# A nanobody on a helical face of a sigma-70 region 2 domain

A glycine, bare of any side chain, lay among tyrosines and a histidine on a helix of the target, an RNA polymerase sigma-70 region 2 domain-containing protein from Synechococcales. A nanobody was modelled across this helix and the loop before it. All structures, and all judgments of whether an edit strengthened, weakened or preserved binding, came from computation rather than measurement.

Target: MNPHAAANALALQHCDIAATVAGNISRRTGHPKEDLEQIAMLGIIQAARRYSPERGSFRPYARTYANGEVYHYLRDKGFLIKVPASWRELFARGQKLIRLGTDAAEVPERLGLNAERWREIAIACSQKVVACETPHYD

Starting nanobody: EVQLVESGGGLVQPGGSLTLSCAASGFTFGRYFMAWYRQAPGKKRELVAAIIDVGITNYMDSVKGRFTISRDNAKNSVYLQMNSLRAEDTAVYYCARLPKGPGEYDSWGQGTLVTVSS

Here is the predicted structure of the unmutated complex.
């Protein structure tokens, strides 16, 4: 008998959470949804194995772990945030300007960007723990 | 020893705002998922909001757009900004550290009471 049978059954009842989480992260990072969905499902299984009714509804609890598993996978594989190639190119150009002496405050203008857009690009391309919320597609 | 200390609860009128804070100690705070739960008298405990170590959040439907969870890893703190408060938000609010792996238990604070009353 599988000692996790009840938890596995609970997780399987909520596969739609894996699809939703994977879809959202795929749109933000460009990674294939199908790969992320499998990873998200691992998170839902872990949530089901830890879950007890005292924690309230399973779905928001499971979504937390699904997000965690996918973002940890991307971080651990060096894919922390997959940004569009155009954003990486702009970031590289901005960093070159700074190395050559351009005041950091002037970089957005020199690249044809507003300051808010440059900040988004710099955060995403610095591969910090902050996810890129709005991937730019050219 | 894991400690989670909530503060910021109180009495507030409908439509008002409160900020709850949770001071954490005794563990590597930045490595854990954190959550706010609430429990009203005679009701089941419910997850209100959660935030993973890298800052991605999720909320129960009834609080989306009104509540915001955030964390400050430098201060080992979790926050819940509650806006547009309603009578049904009246509850004891608990800060929780969610477990990372098998054999680890969740940890809870003592709770802080939020009363929304006209």
């Amino acid at each position: 008998m599988n000692p996790h049978a009840a938890a596995n059954a609970l997780a399987l009842q909520h596969c739609d959470i894996a699809a939703t989480v994977a879809g959202n992260i795929s749109r933000r990072t460009g990674h294939p949804k199908e790969d992320l969905e499998q990873i998200a499902m691992l998170g839902i299984i872990q949530a089901a194995r830890r879950y007890s009714p005292e924690r309230g509804s399973f779905r928001p609890y499971a979504r937390t772990y699904a997000n965690g598993e996918v973002y940890h996978y991307l971080r651990d594989k060096g894919f922390l945030i997959k940004v569009p190639a155009s954003w990486r190119e702009l970031f590289a150009r901005g960093q070159k300007l700074i190395r050559l002496g351009t005041d950091a405050a002037e970089v957005p203008e020199r690249l044809g960007l507003n300051a808010e857009r440059w900040r988004e690009i710099a955060i995403a391309c610095s591969q910090k723990v902050v996810a890129c919320e709005t991937p730019h597609y050219d | 020893e894991v400690q989670l200390v909530e503060s910021g609860g109180g009495l507030v009128q409908p439509g008002g705002s409160l900020t709850l804070s949770c001071a954490a100690s005794g563990f590597t705070f930045g490595r854990y998922f954190m959550a706010w739960y609430r429990q009203a008298p005679g009701k089941k405990r419910e997850l209100v909001a959660a935030i993973i170590d890298v800052g991605i959040t999720n909320y129960m439907d009834s609080v989306k757009g009104r509540f915001t969870i955030s964390r400050d890893n430098a201060k080992n703190s979790v926050y819940l900004q509650m806006n547009s408060l309603r009578a049904e938000d009246t509850a004891v609010y608990y800060c929780a550290r969610l477990p990372k792996g098998p054999g680890e238990y969740d940890s809870w604070g003592q709770g802080t009471l939020v009363t929304v009353s006209s």

Numbering runs sequentially along each chain, not by an antibody scheme. Each variant carried one edit to the template, the best binder so far.

## The helix from T64 to H72

F33M replaced a CDR1 phenylalanine that lay against target T64, Y65, G68 and H72. The variant ranked lower than the template. Methionine kept T64 and Y65 but lost G68 and H72, suggesting that a flexible chain covered the helix less well than a flat ring.

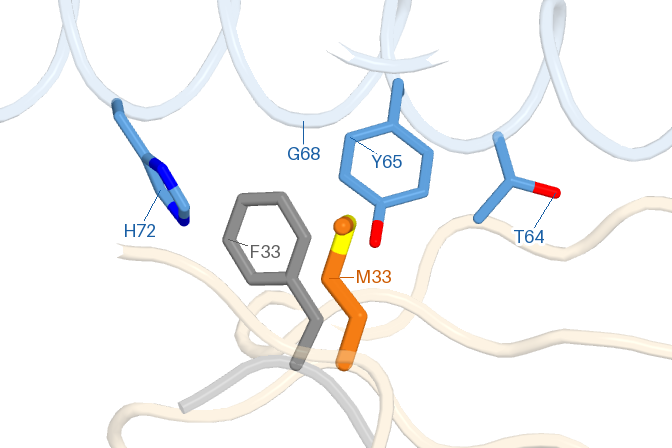
F33M beside target T64, Y65, G68 and H72, with the old side chain gray, the new one orange and target residues blue. Each close-up shows one of several predicted models, with close polar atoms joined by dashes; some don't hold up in repeat predictions, and the text doesn't count them.

In CDR2, A50P changed an alanine resting on target T64. The edit was predicted to be severely damaging. Proline still touched T64, but binder N58 lost its hydrogen bonds to target T64 and the P60 backbone. The rigid proline ring may have distorted the surrounding strands.

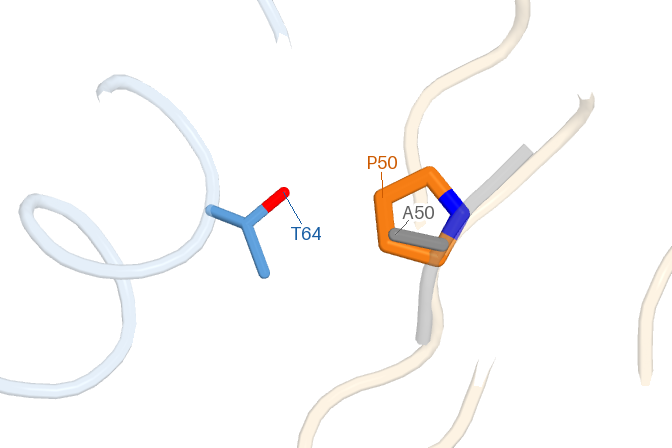
A50P with target T64.

F33I put a branched side chain in place of the ring spanning target T64, Y65, G68 and H72. It ranked far lower. No reliable binding arrangement emerged, so contacts could not explain the result.

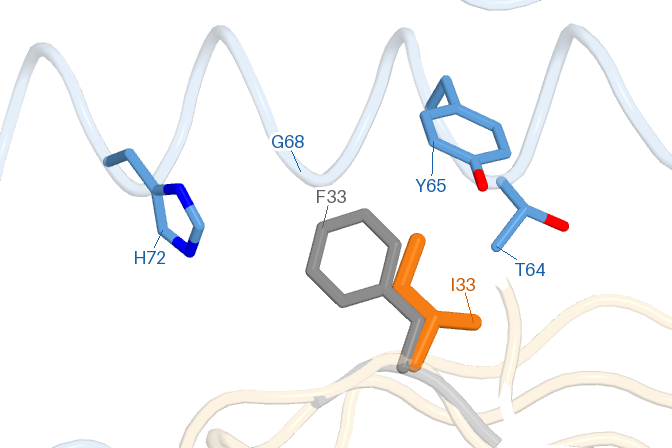
F33I laid onto the template's pose, with target T64, Y65, G68 and H72.

A50S added a hydroxyl to the alanine that met target T64. This variant ranked higher and became the template. Serine kept the packing and hydrogen-bonded to T64, while binder N58 exchanged its bond to T64 for one to target R63. A small polar group probably satisfied the threonine hydroxyl without crowding it.

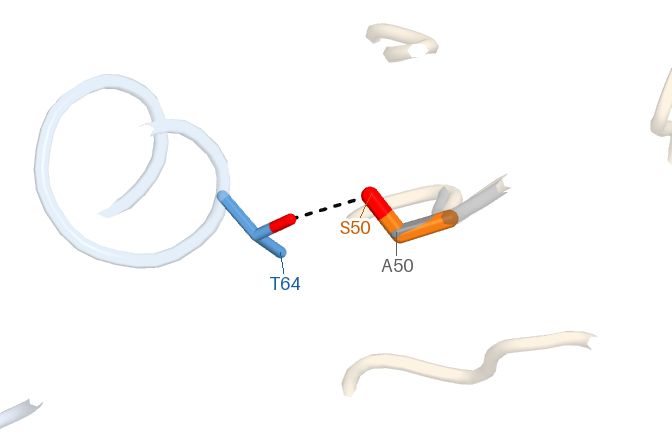
A50S with target T64, the old binder laid onto the new pose.

## Around R63, Y65 and G68

N58D altered the CDR2 asparagine that now lay against target R63 and hydrogen-bonded to both R63 and the P60 backbone. It was predicted to be advantageous, and the template became A50S/N58D. Aspartate formed a salt bridge with R63. The pose shifted, and the asparagine's hydrogen bonds disappeared, as did a backbone bond between binder R45 and target G56. Pairing opposite charges apparently outweighed these losses.

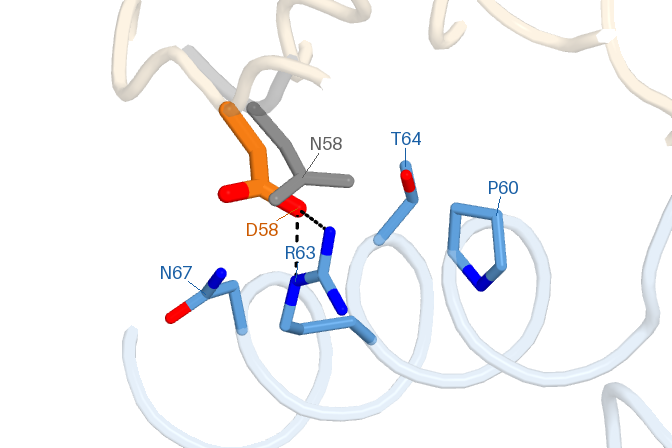
N58D with target P60, R63, T64 and N67.

In CDR3, L98K replaced a leucine that leaned on target Y65. The variant ranked far lower. It could not be placed on the target with confidence, leaving the cause uncertain, though a positive charge may have suited neither the tyrosine contact nor this arginine-rich site.

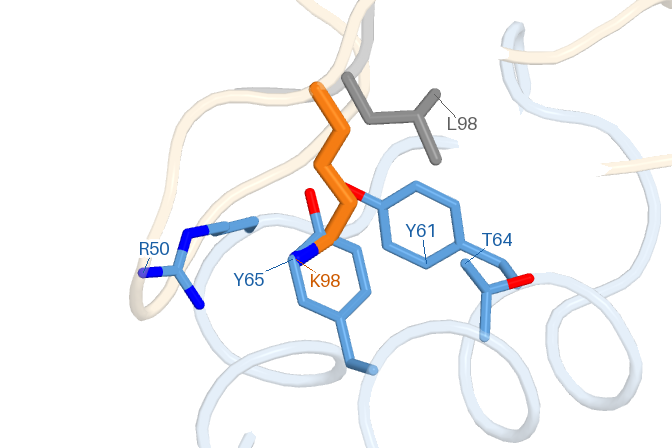
L98K laid onto the template's pose, with target R50, Y61, T64 and Y65.

F33W enlarged the ring that, in this template, covered target Y65, G68 and H72. The prediction was that it would be highly damaging. Yet tryptophan kept those partners and added a hydrogen bond to H72, and the bond from binder R45 to target G56 returned. The contacts did not explain the drop, although the larger ring may have fitted with strain.

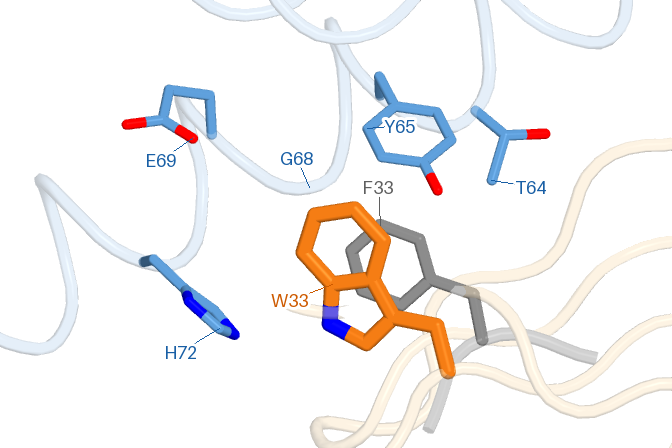
F33W with target T64, Y65, G68, E69 and H72.

## The loop at R55

D106Y removed a CDR3 aspartate that lay against target R55 in a salt bridge. This variant ranked much lower. In a shifted pose, tyrosine met target Y61 instead, and binder framework residue Y37 also lost contact with R55. The charge pair had probably helped hold the nanobody against the loop.

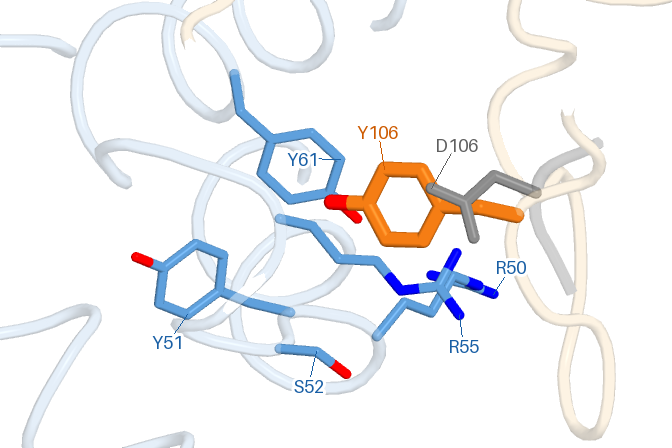
D106Y with target R50, Y51, S52, R55 and Y61.

## CDR2 against Y71, H72 and R75

D53Q changed an aspartate that touched and hydrogen-bonded to target H72 and formed a salt bridge with R75. The edit was predicted to be strongly damaging. Glutamine retained a hydrogen bond to H72, but the pose moved and the packing and salt bridge were lost. A neutral amide seemed a poor substitute for the carboxylate.

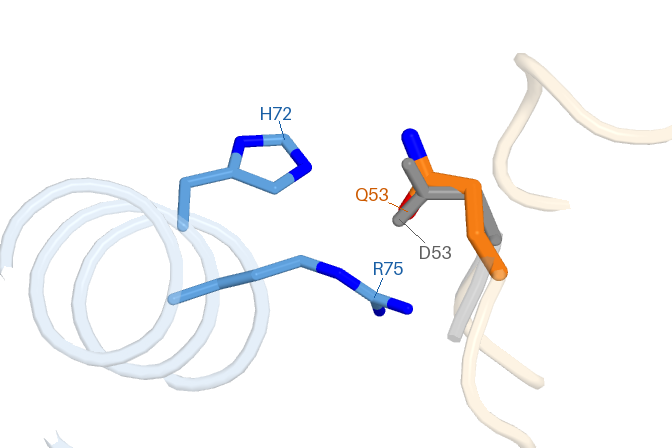
D53Q with target H72 and R75.

Next door, I52T replaced an isoleucine seated on target G68 and Y71. It ranked far below the template. The binder shifted, and threonine only grazed target T64 and G68. The smaller, more polar side chain probably left the space over the glycine underfilled.

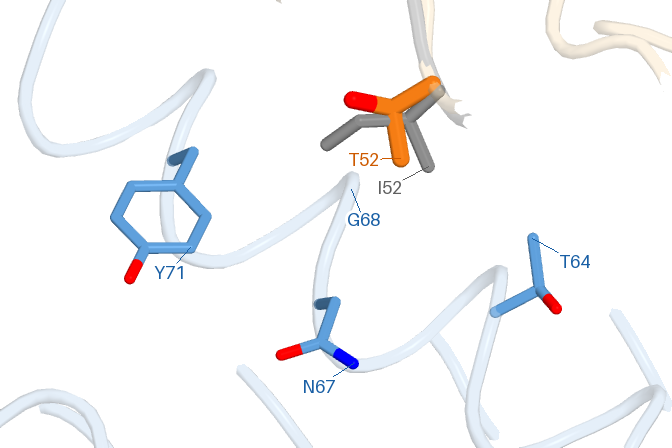
I52T with target T64, N67, G68 and Y71.

D53T put a short, hydroxyl-bearing residue in place of the aspartate that engaged target H72 and R75. The variant ranked far lower. Like glutamine, threonine kept only a hydrogen bond to H72. That neutral residues of different shapes both fared badly pointed to a need for negative charge opposite R75.

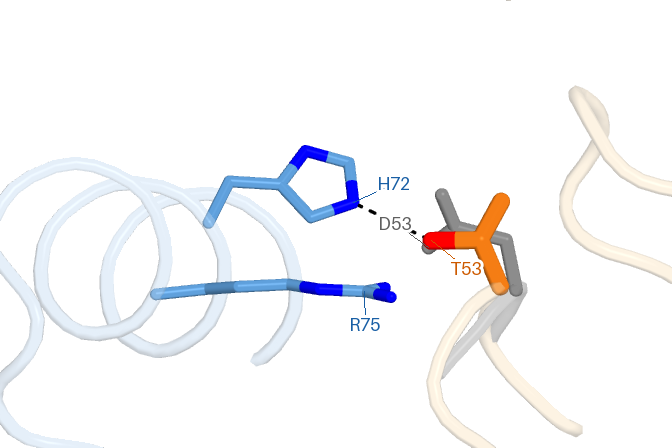
D53T with target H72 and R75.

I52Y introduced an aromatic ring where isoleucine touched target G68 and Y71. It was predicted to be very damaging. Tyrosine kept both contacts, lay against and hydrogen-bonded to target N67, and bonded through its backbone to R75. However, the pose moved: binder F33 left target Y65 for Y71 and R75, and binder Y37 and S50 lost their packing against R55 and T64, respectively. The extra bulk seemed to gain local contacts by displacing the wider interface.

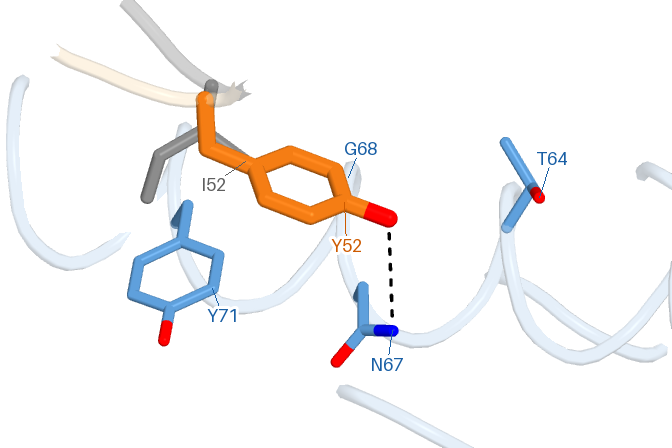
I52Y with target T64, N67, G68 and Y71, the old binder laid onto the new pose.

## The stretch from R63 to Y65

S50H replaced the serine that touched and hydrogen-bonded to target T64. The result ranked much lower. Histidine preserved both interactions and added a bond to target N67, while the pose shifted and binder F33 and L98 came against T64. No lost contact explained this, but together with the proline variant it suggested that the position suited only a small, unconstrained residue.

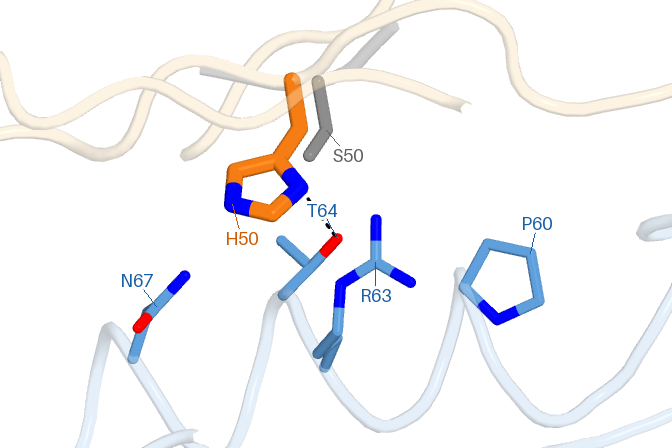
S50H with target P60, R63, T64 and N67.

Y59L changed a CDR2 tyrosine that only brushed target R63. The edit was predicted to be tolerated, ranking about level with the template, and was not carried forward. Leucine was similarly peripheral, although the backbone bond from binder R45 to target G56 reappeared. This side chain probably contributed little to recognition.

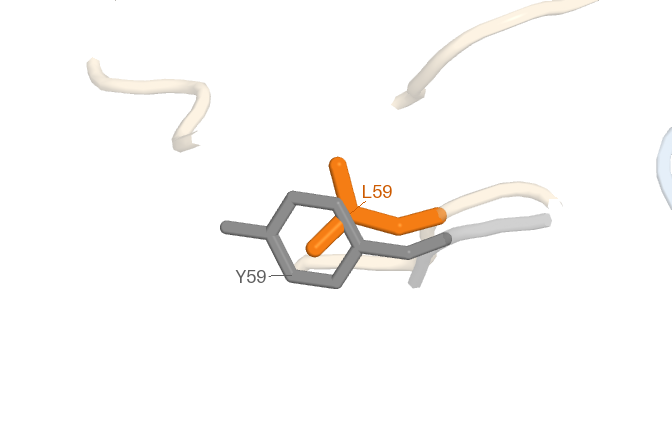
Y59L, with no target residue close enough to be drawn.

F33L substituted leucine for the ring over target Y65, G68 and H72. The variant ranked far lower. Leucine reached only Y65, and a new contact between binder L98 and target T64 evidently did not compensate. Taken with methionine, isoleucine and tryptophan, this implied that phenylalanine's size and flatness mattered beyond hydrophobicity alone.

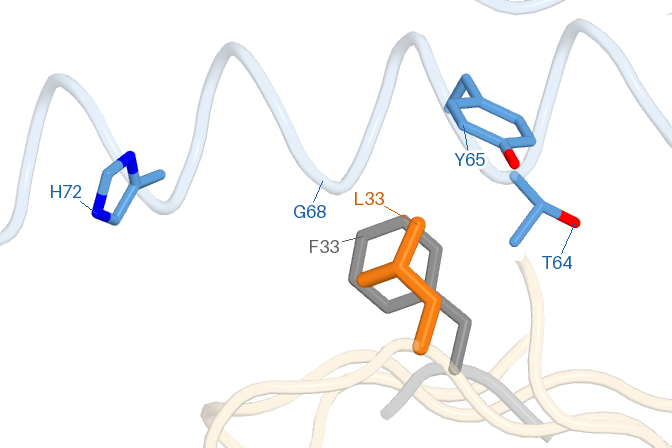
F33L with target T64, Y65, G68 and H72.

## The rim around Y71

I56F replaced a CDR2 isoleucine resting against target Y71. Its rank was essentially unchanged, and the template was retained. Phenylalanine touched target N67 as well as Y71, suggesting room for a larger hydrophobic group but little benefit from one.

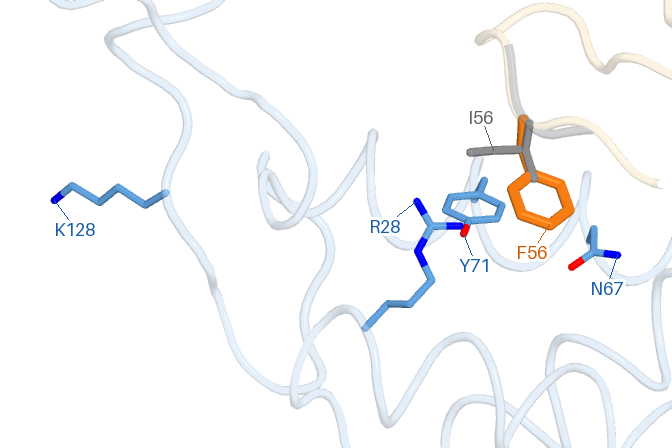
I56F with target R28, N67, Y71 and K128.

V54F enlarged a CDR2 valine that made only glancing contact with target Y71 and R75. It was predicted to be damaging. The ring settled against target Y71, R75 and L80, but the pose shifted and binder D53 lost its salt bridge to R75. As with the edits to D53 itself, losing that charge pair was a likely cost.

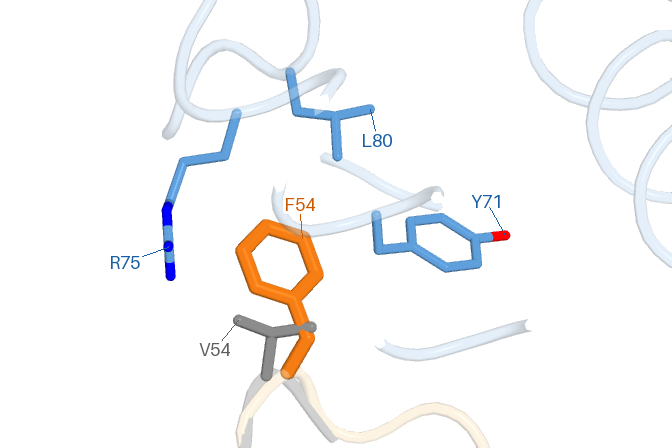
V54F with target Y71, R75 and L80.

## The interface as a whole

The best design was A50S/N58D. It ranked higher than the starting nanobody, and its interface was predicted with moderate confidence.

Final nanobody: EVQLVESGGGLVQPGGSLTLSCAASGFTFGRYFMAWYRQAPGKKRELVASIIDVGITDYMDSVKGRFTISRDNAKNSVYLQMNSLRAEDTAVYYCARLPKGPGEYDSWGQGTLVTVSS

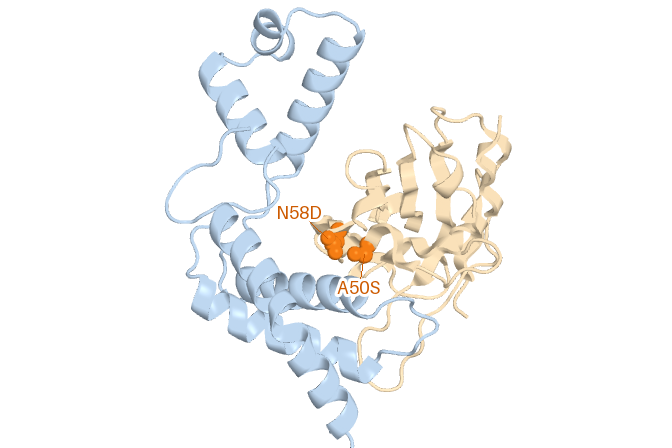
The whole final complex, with the target pale blue, the binder pale orange and the A50S/N58D side chains as orange spheres.

The predictions favored a closely fitted hydrophobic centre flanked by negative charges. At the centre, the binder was best served by phenylalanine at 33 over target Y65, G68 and H72, isoleucine at 52 against G68 and Y71, leucine at 98 against Y65, and a small serine at 50 bonding to T64. Around them, binder aspartates 53, 58 and 106 paired with target R75, R63 and R55, respectively. Binder Y37, L47, P99 and K100 also made contacts but were never varied, while positions 56 and 59 each accepted another hydrophobic residue.

The predictions argued against neutralizing those aspartates, resizing the side chains at 33 or 52, or placing proline or histidine at 50, a bulky ring at 54 or lysine at 98. Extra contacts from larger side chains brought no predicted gain on this surface, whereas matching a target hydroxyl or charge with little change in size did.